Designing a nanobody against an archaeal RelE/ParE family toxin

The target is an archaeal toxin of the RelE/ParE family, part of a type II toxin-antitoxin system. The sequence used here may be one domain of it.

The site spans the toxin's N-terminal tail, its first strand and neighbouring helices, where hydrophobic side chains lie close to several lysines. Everything said here about binding rests on computer assessment of predicted structures, so neither structures nor outcomes are measured.

Target: MVIVEFDSIFEKKITRIKDSSLKDKLKKQIKKIVDNPKIGKPMKHERKNTREIYIRPFRLSYAFIELEDVLVFLDFYHKDKQ

Starting nanobody: QVQLVQSGGGLVQAGGSLRLSCAASVRLFDFYVMGWYRQAPGKQRELVADITDDGSTNYADSGKGRFTISRDNAKNTVYLQMNRLKPEDTAVYYCHARNQYSPSQQAWGQGTQVTVSS

Here is the predicted structure of the unmutated complex.
């Protein structure tokens, strides 16, 4: 059973989403990640256990700390603003 | 921490109506399943209605057709409209919130007495 946390940066970003279609897509991806935390693309070196998944044109960034079974949603950003 | 503040209960004659309100202090209110439960003296707390984060509703048989749950995500508030009230609806009504994506994040309201006189 995975413990799910939401970072304050993530919360602020998604509160600004006005497009209901985009928000629905985001919620579906959150559910998929909670069901299978390893589906996102792993990120190298800089942020251990960090993964990303596309919700075009945005990226959903999260961490999965496997030893503790903890999933943290970190950020939601436009791919061109990395 | 989720905090829920309820209002709108009271005494009403049979056949009357009441509207319960519950305001939540959360940032991601549209991630929460909101619900109303009730507990009569000597009975177990039972579901009355809930409403999912996308607005889908579920009603217990006891209030089906008479009760309507709704939510206003702009005001972080959930409502229960109760029509054609019966003495058997007399109970303490509790608001409940649960984060659908992190279920350990949940809370109960303080409870509101509803008394339906014959």
């Amino acid at each position: 059973m995975v413990i799910v946390e939401f970072d304050s940066i993530f919360e602020k970003k998604i509160t600004r989403i006005k497009d209901s279609s985009l928000k629905d897509k985001l919620k579906k991806q959150i559910k998929k990640i909670v069901d299978n935390p390893k589906i996102g693309k792993p990120m190298k070196h800089e942020r251990k256990n960090t993964r990303e998944i596309y919700i075009r044109p945005f990226r959903l960034s999260y961490a999965f700390i496997e030893l503790e079974d903890v999933l943290v949603f970190l950020d939601f950003y436009h791919k061109d603003k990395q | 921490q989720v905090q829920l503040v309820q209002s709108g209960g009271g005494l009403v004659q049979a056949g009357g109506s009441l509207r319960l309100s519950c305001a939540a202090s959360v940032r991601l209110f549209d991630f929460y399943v909101m619900g109303w439960y009730r507990q009569a003296p000597g009975k177990q707390r039972e579901l009355v209605a809930d409403i999912t984060d996308d607005g889908s509703t579920n009603y217990a048989d006891s209030g089906k057709g008479r009760f309507t749950i709704s939510r206003d995500n702009a005001k972080n508030t959930v409502y229960l409209q109760m029509n054609r009230l019966k003495p058997e609806d007399t109970a303490v009504y509790y608001c409940h919130a649960r984060n659908q994506y992190s279920p350990s994040q949940q809370a109960w309201g303080q409870g509101t007495q509803v008394t339906v006189s014959s």

Residues are numbered sequentially along each chain, without an antibody numbering scheme. At the outset, the binder's CDR1 loop lies against the helices, CDR2 supplies an acidic side chain, and CDR3 reaches the strand. Each step alters the incumbent, the best binder so far, and is compared with it.

1. What happens when D30I replaces an acidic CDR1 residue with a hydrophobic one? Result: The modelled interaction gets weaker, and the incumbent stays. Binder Asp30 forms salt bridges with the target's Lys23 and Lys27, plus a backbone hydrogen bond to Lys27. Isoleucine cannot pair with these charges, a likely cause, although the variant has no reliable pose to inspect.

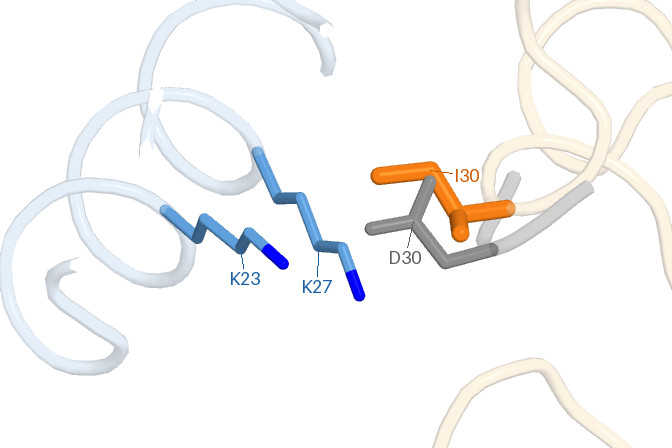
D30I beside target Lys23 and Lys27, with the old side chain gray, the new one orange and target residues blue. Here and below, any dashes link polar atoms that lie close in one sampled model; the description keeps to bonds found in a majority of the models.

2. How does Y101F, which removes a hydroxyl in CDR3, affect the design? Result: It ranks higher and becomes the incumbent. Tyr101 rests against the target's Lys27 and Ile30, and Phe101 adds Phe6 and Lys31. A plain ring probably suits this patch of hydrophobic residues and lysine carbon chains better. Elsewhere, binder Arg27 gains a salt bridge to target Glu11, and binder Gln105 a hydrogen bond to the backbone of target Val4.

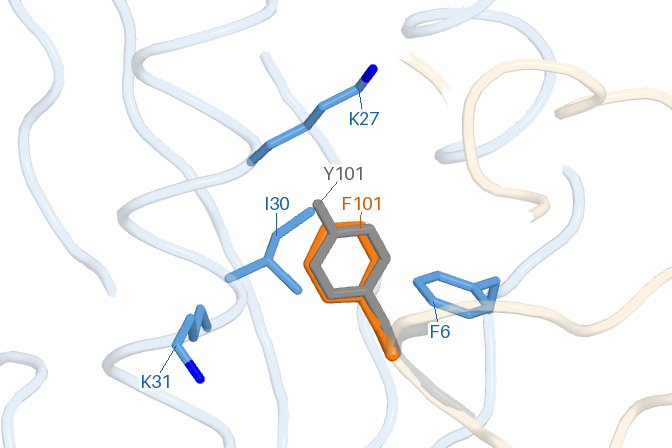
Y101F with target Phe6, Lys27, Ile30 and Lys31.

3. What do N99L and S102Q do together in CDR3? Result: The pair is predicted to improve binding, and both are carried forward. Asn99 only grazes target Phe6, whereas the nonpolar Leu99 packs against Val4 and Phe6. Ser102 touches target Val4 and hydrogen-bonds to its backbone. The longer Gln102 touches Met1 and Val4 and bonds to the backbone of Val2 instead. Binder Gln105 also settles against target Ile3 and Val4. Wider coverage of the strand may explain the gain, but this step cannot apportion the credit.

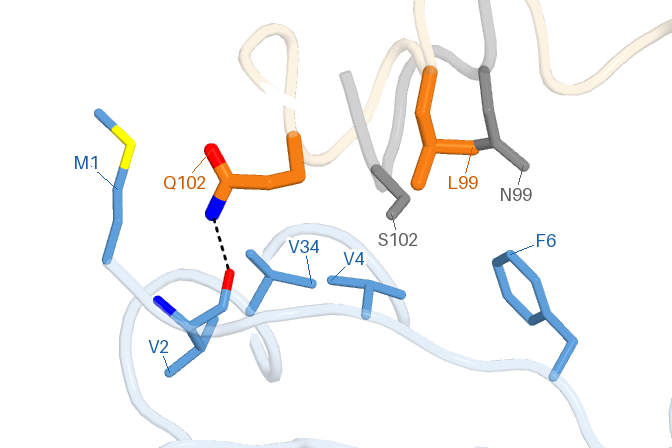
N99L and S102Q with target Met1, Val2, Val4, Phe6 and Val34.

4. What follows from F31I in CDR1 with Q102F in CDR3? Result: The design ranks far lower and is dropped. Binder Phe31 nestles among the target's Phe6, Ile14, Lys27 and Ile30, a space isoleucine may fill poorly. Phenylalanine at 102, meanwhile, lacks glutamine's hydrogen-bonding amide. No dependable pose emerges, and either change could be responsible.

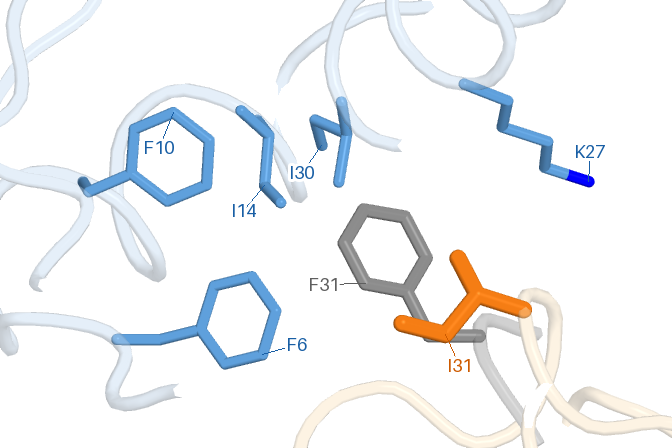
F31I with target Phe6, Phe10, Ile14, Lys27 and Ile30.

5. What is the effect of Q100P in CDR3? Result: The modelled interaction gets much weaker, so the change is rejected. Gln100 only brushes target Lys27, so lost contact hardly explains why the variant cannot be placed confidently. Proline restricts the backbone and may distort the stretch carrying binder Leu99 and Phe101.

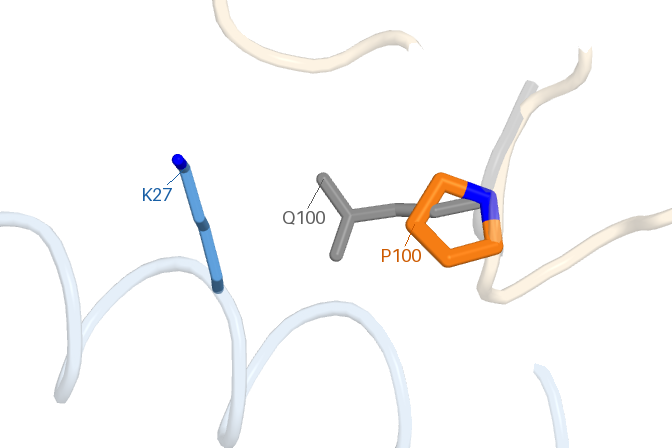
Q100P beside target Lys27.

6. How does D30I fare on the present incumbent? Result: It is predicted to impair binding greatly and is discarded. Binder Ile30 merely leans on target Lys23, losing both of the aspartate's salt bridges and the backbone hydrogen bond to Lys27. Nonpolar contact appears to be a poor substitute for charge pairing here.

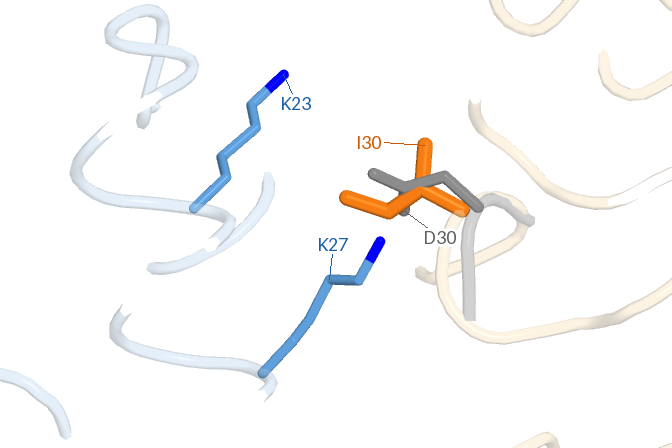
D30I with target Lys23 and Lys27.

7. What if L28Y puts an aromatic ring into CDR1? Result: The design ranks lower, and leucine stays. Binder Leu28 lies against the target's Phe6, Phe10, Glu11 and Ile14, of which Tyr28 keeps only Ile14. Binder Asp30 also loses its salt bridge and backbone hydrogen bond to target Lys27, suggesting that the bulky ring displaces the loop.

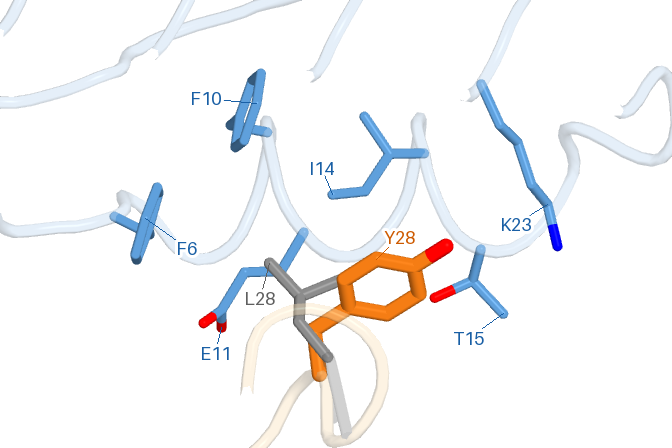
L28Y with target Phe6, Phe10, Glu11, Ile14, Thr15 and Lys23.

8. How does the binder respond to F31M in CDR1 plus Q105V in CDR3? Result: Its modelled interaction gets far weaker, and neither change is kept. Methionine lacks the flat ring that Phe31 sets against target Phe6, Ile14, Lys27 and Ile30. Valine is shorter and less polar than Gln105, which covers target Ile3 and Val4 and bonds to the Val4 backbone. The pose is uncertain, and the two effects cannot be separated.

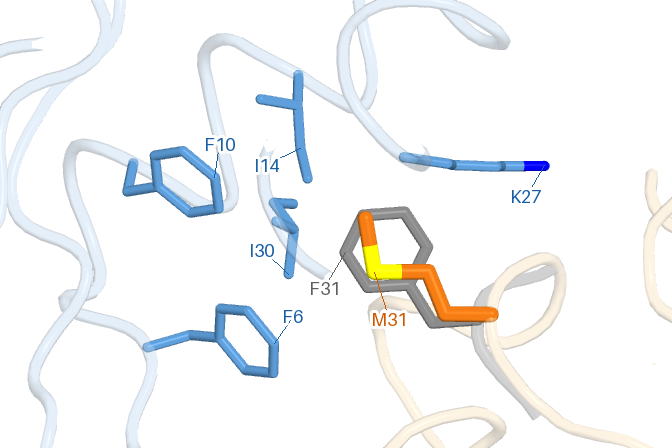
F31M with target Phe6, Phe10, Ile14, Lys27 and Ile30.

9. What does adding a hydroxyl through F31Y do? Result: The variant ranks far lower and is set aside. With no trustworthy pose, its contacts are unknown. Binder Phe31 sits in a largely nonpolar pocket formed by target Phe6, Ile14, Lys27 and Ile30, which may offer a hydroxyl neither room nor a partner. This lone change shows how sensitive the position is in the predictions.

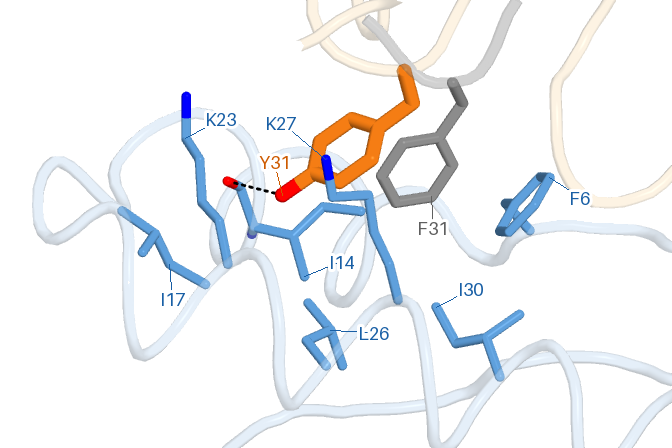
F31Y with target Phe6, Ile14, Ile17, Lys23, Leu26, Lys27 and Ile30.

10. How does L28M compare with the incumbent? Result: Predicted binding is about the same, and leucine is retained. Binder Met28 touches the same target residues as Leu28: Phe6, Phe10, Glu11 and Ile14. A flexible hydrophobic side chain of similar size seems able to do the same job.

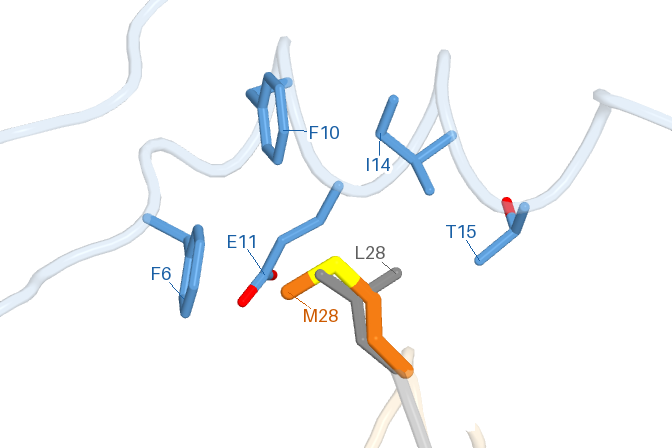
L28M with target Phe6, Phe10, Glu11, Ile14 and Thr15.

11. What comes of placing an acid near the target's lysines with F101E? Result: The change is predicted to impair binding and is not adopted. Binder Glu101 still touches target Lys27, Ile30 and Lys31, but forms no salt bridge and loses Phe6. Binder Asp30 also loses its salt bridge to Lys27. Binder Gln102 trades target Met1 for Val34, while binder Ser104 picks up Met1. Despite the nearby charges, this spot seems to favor hydrophobic packing.

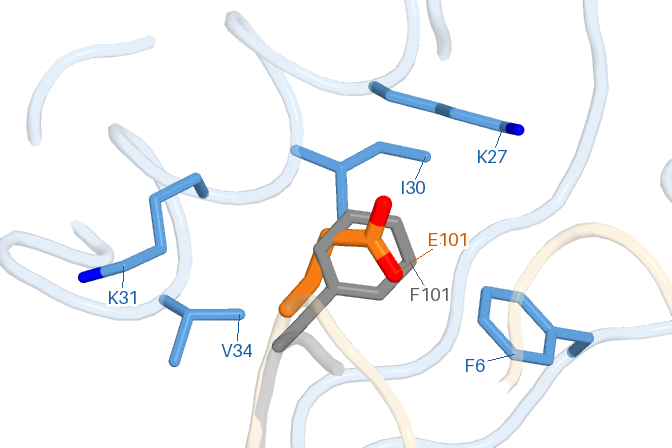
F101E with target Phe6, Lys27, Ile30, Lys31 and Val34.

12. What happens with serine at two positions, F31S and L99S? Result: The modelled interaction weakens sharply, leaving the incumbent in place. Binder Phe31 and Leu99 both contact target Phe6, with the first also covering Ile14, Lys27 and Ile30, and the second Val4. Small polar serines would probably leave much of that surface bare, but no firm pose is available and neither change is isolated.

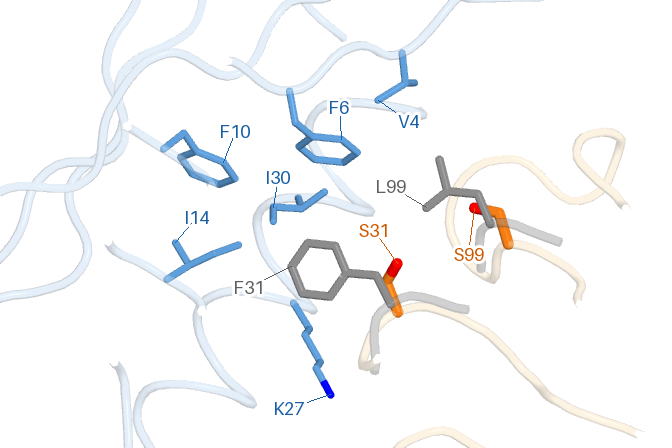
F31S and L99S with target Val4, Phe6, Phe10, Ile14, Lys27 and Ile30.

13. Where does Q100M in CDR3 leave the design? Result: It ranks higher and takes over as the incumbent. Gln100 makes only glancing contact with target Lys27, while Met100 packs against it. Methionine plausibly suits the lysine's carbon chain and, unlike proline, leaves the loop's backbone unrestricted.

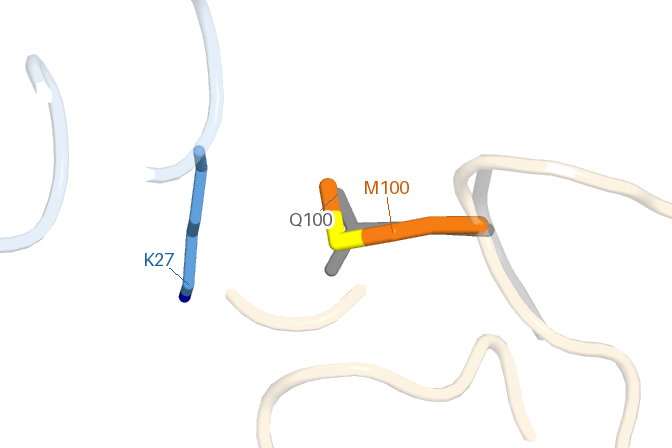
Q100M beside target Lys27.

14. What is the outcome of L28I combined with Q102S? Result: Together they are predicted to impair binding severely, and both are dropped. Binder Ile28 keeps target Glu11 and Ile14 but loses Phe6, perhaps because it branches closer to the backbone than leucine. Binder Ser102 keeps target Val4 and the hydrogen bond to the Val2 backbone but loses Met1. Either loss could contribute.

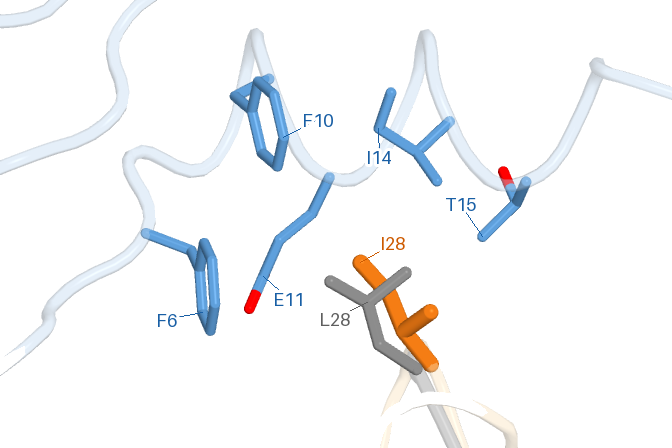
L28I with target Phe6, Phe10, Glu11, Ile14 and Thr15.

15. And if Q102S is paired with V33T in CDR1? Result: The design ranks lower, so the incumbent stands. Neither valine nor threonine at binder position 33 makes a consistent target contact. Binder Ser102 still bonds to the backbone of target Val2 but loses the packing against Met1 and Val4. This hints that glutamine's length matters, though an indirect effect of V33T remains possible.

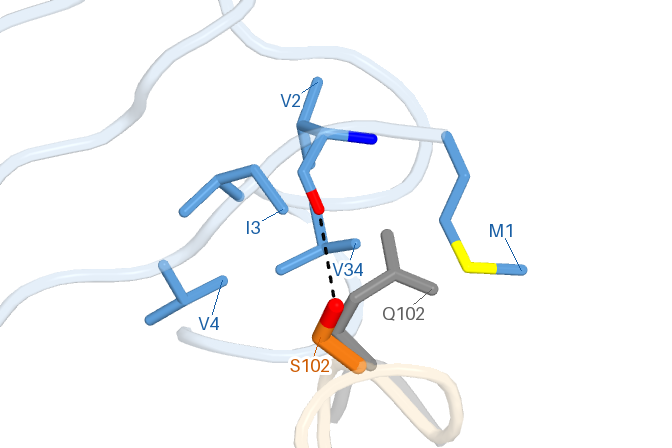
Q102S with target Met1, Val2, Ile3, Val4 and Val34.

16. What does trimming a CDR1 side chain with D30A do? Result: The modelled interaction gets much weaker, and aspartate stays. Binder Ala30 scarcely reaches target Lys27, and the salt bridges to Lys23 and Lys27 vanish along with the backbone hydrogen bond. Since both a small and a large nonpolar replacement fall short, the missing charge is the likely cause.

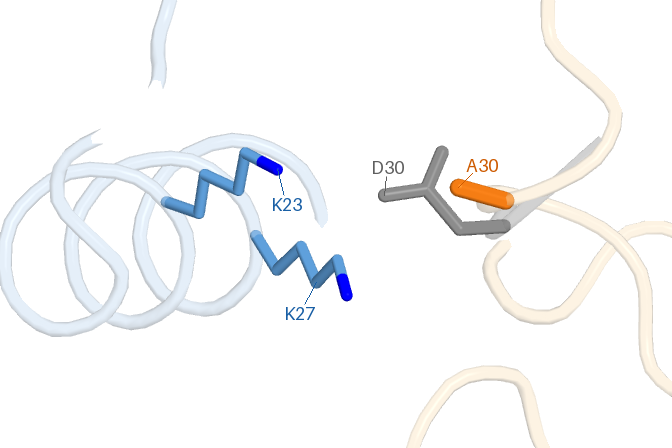
D30A with target Lys23 and Lys27.

17. How does L28Y behave now that the binder carries Met100? Result: It ranks far lower and is rejected. Binder Tyr28 keeps target Ile14 and picks up Thr15, but gives up Phe6 and Glu11. As in step 7, binder Asp30 loses its salt bridge and backbone hydrogen bond to target Lys27, again suggesting that the ring disturbs the loop.

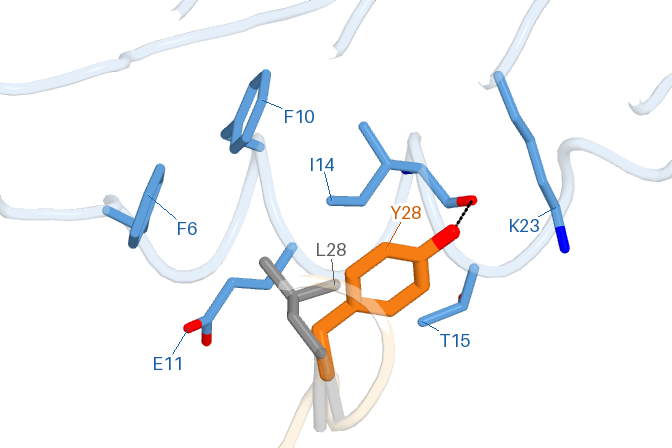
L28Y with target Phe6, Phe10, Glu11, Ile14, Thr15 and Lys23.

18. What is the effect of D53V in CDR2? Result: It is predicted to impair binding greatly and is not carried forward. Binder Asp53 forms a salt bridge with target Lys27, which valine cannot do. The variant's placement is too uncertain to read, but the outcome suggests that Asp30 alone is not enough to hold this lysine.

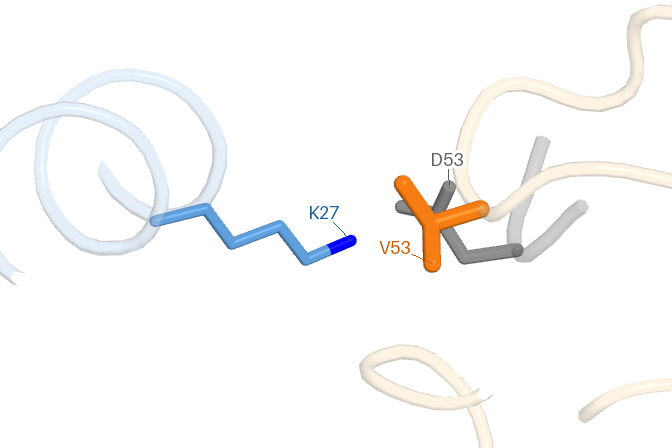
D53V beside target Lys27.

19. What about two aromatic side chains, D53Y in CDR2 and S104F in CDR3? Result: The modelled interaction gets far weaker, and the incumbent remains. Binder Tyr53 hardly touches target Lys27, so that salt bridge is gone. Binder Phe104 adds target Ile3 to the serine's contact with Met1, but binder Gln102 loses Met1 and Val4. The missing acid fits step 18, although S104F may share the responsibility.

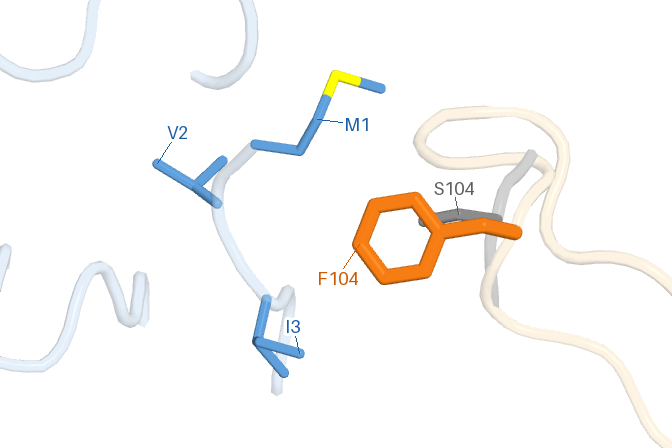
S104F with target Met1, Val2 and Ile3.

The best design overall is the one from step 13, carrying N99L, Q100M, Y101F and S102Q, all in CDR3. It ranks far higher than the starting nanobody, and its interface is predicted with confidence.

Final nanobody: QVQLVQSGGGLVQAGGSLRLSCAASVRLFDFYVMGWYRQAPGKQRELVADITDDGSTNYADSGKGRFTISRDNAKNTVYLQMNRLKPEDTAVYYCHARLMFQPSQQAWGQGTQVTVSS

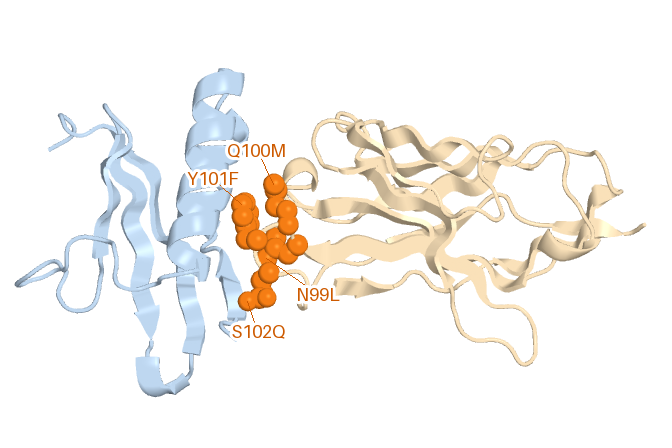
The final complex, with the target pale blue, the binder pale orange and side chains that differ from the start shown as orange spheres.

What does this target want from a binder? The predictions favor close hydrophobic packing around its Phe6, Ile14 and Ile30. On the binder, that means phenylalanine at 31 and 101, and leucine at 28, where methionine does about as well. They also favor aspartates at binder positions 30 and 53, both pairing with target Lys27 and the first also with Lys23, while methionine at 100 packs against Lys27.

Along the target's tail and first strand, the favored binder has Leu99 over Val4 and Phe6, with Gln102 and Gln105 combining packing with hydrogen bonds to the target's backbone. Support for these three is less direct, since none is changed alone.

The predictions argue against removing either aspartate, and against tyrosine at binder position 28 or 31, proline at 100 and glutamate at 101. Every design that replaces Phe31 ranks far lower, though only tyrosine is tried there by itself.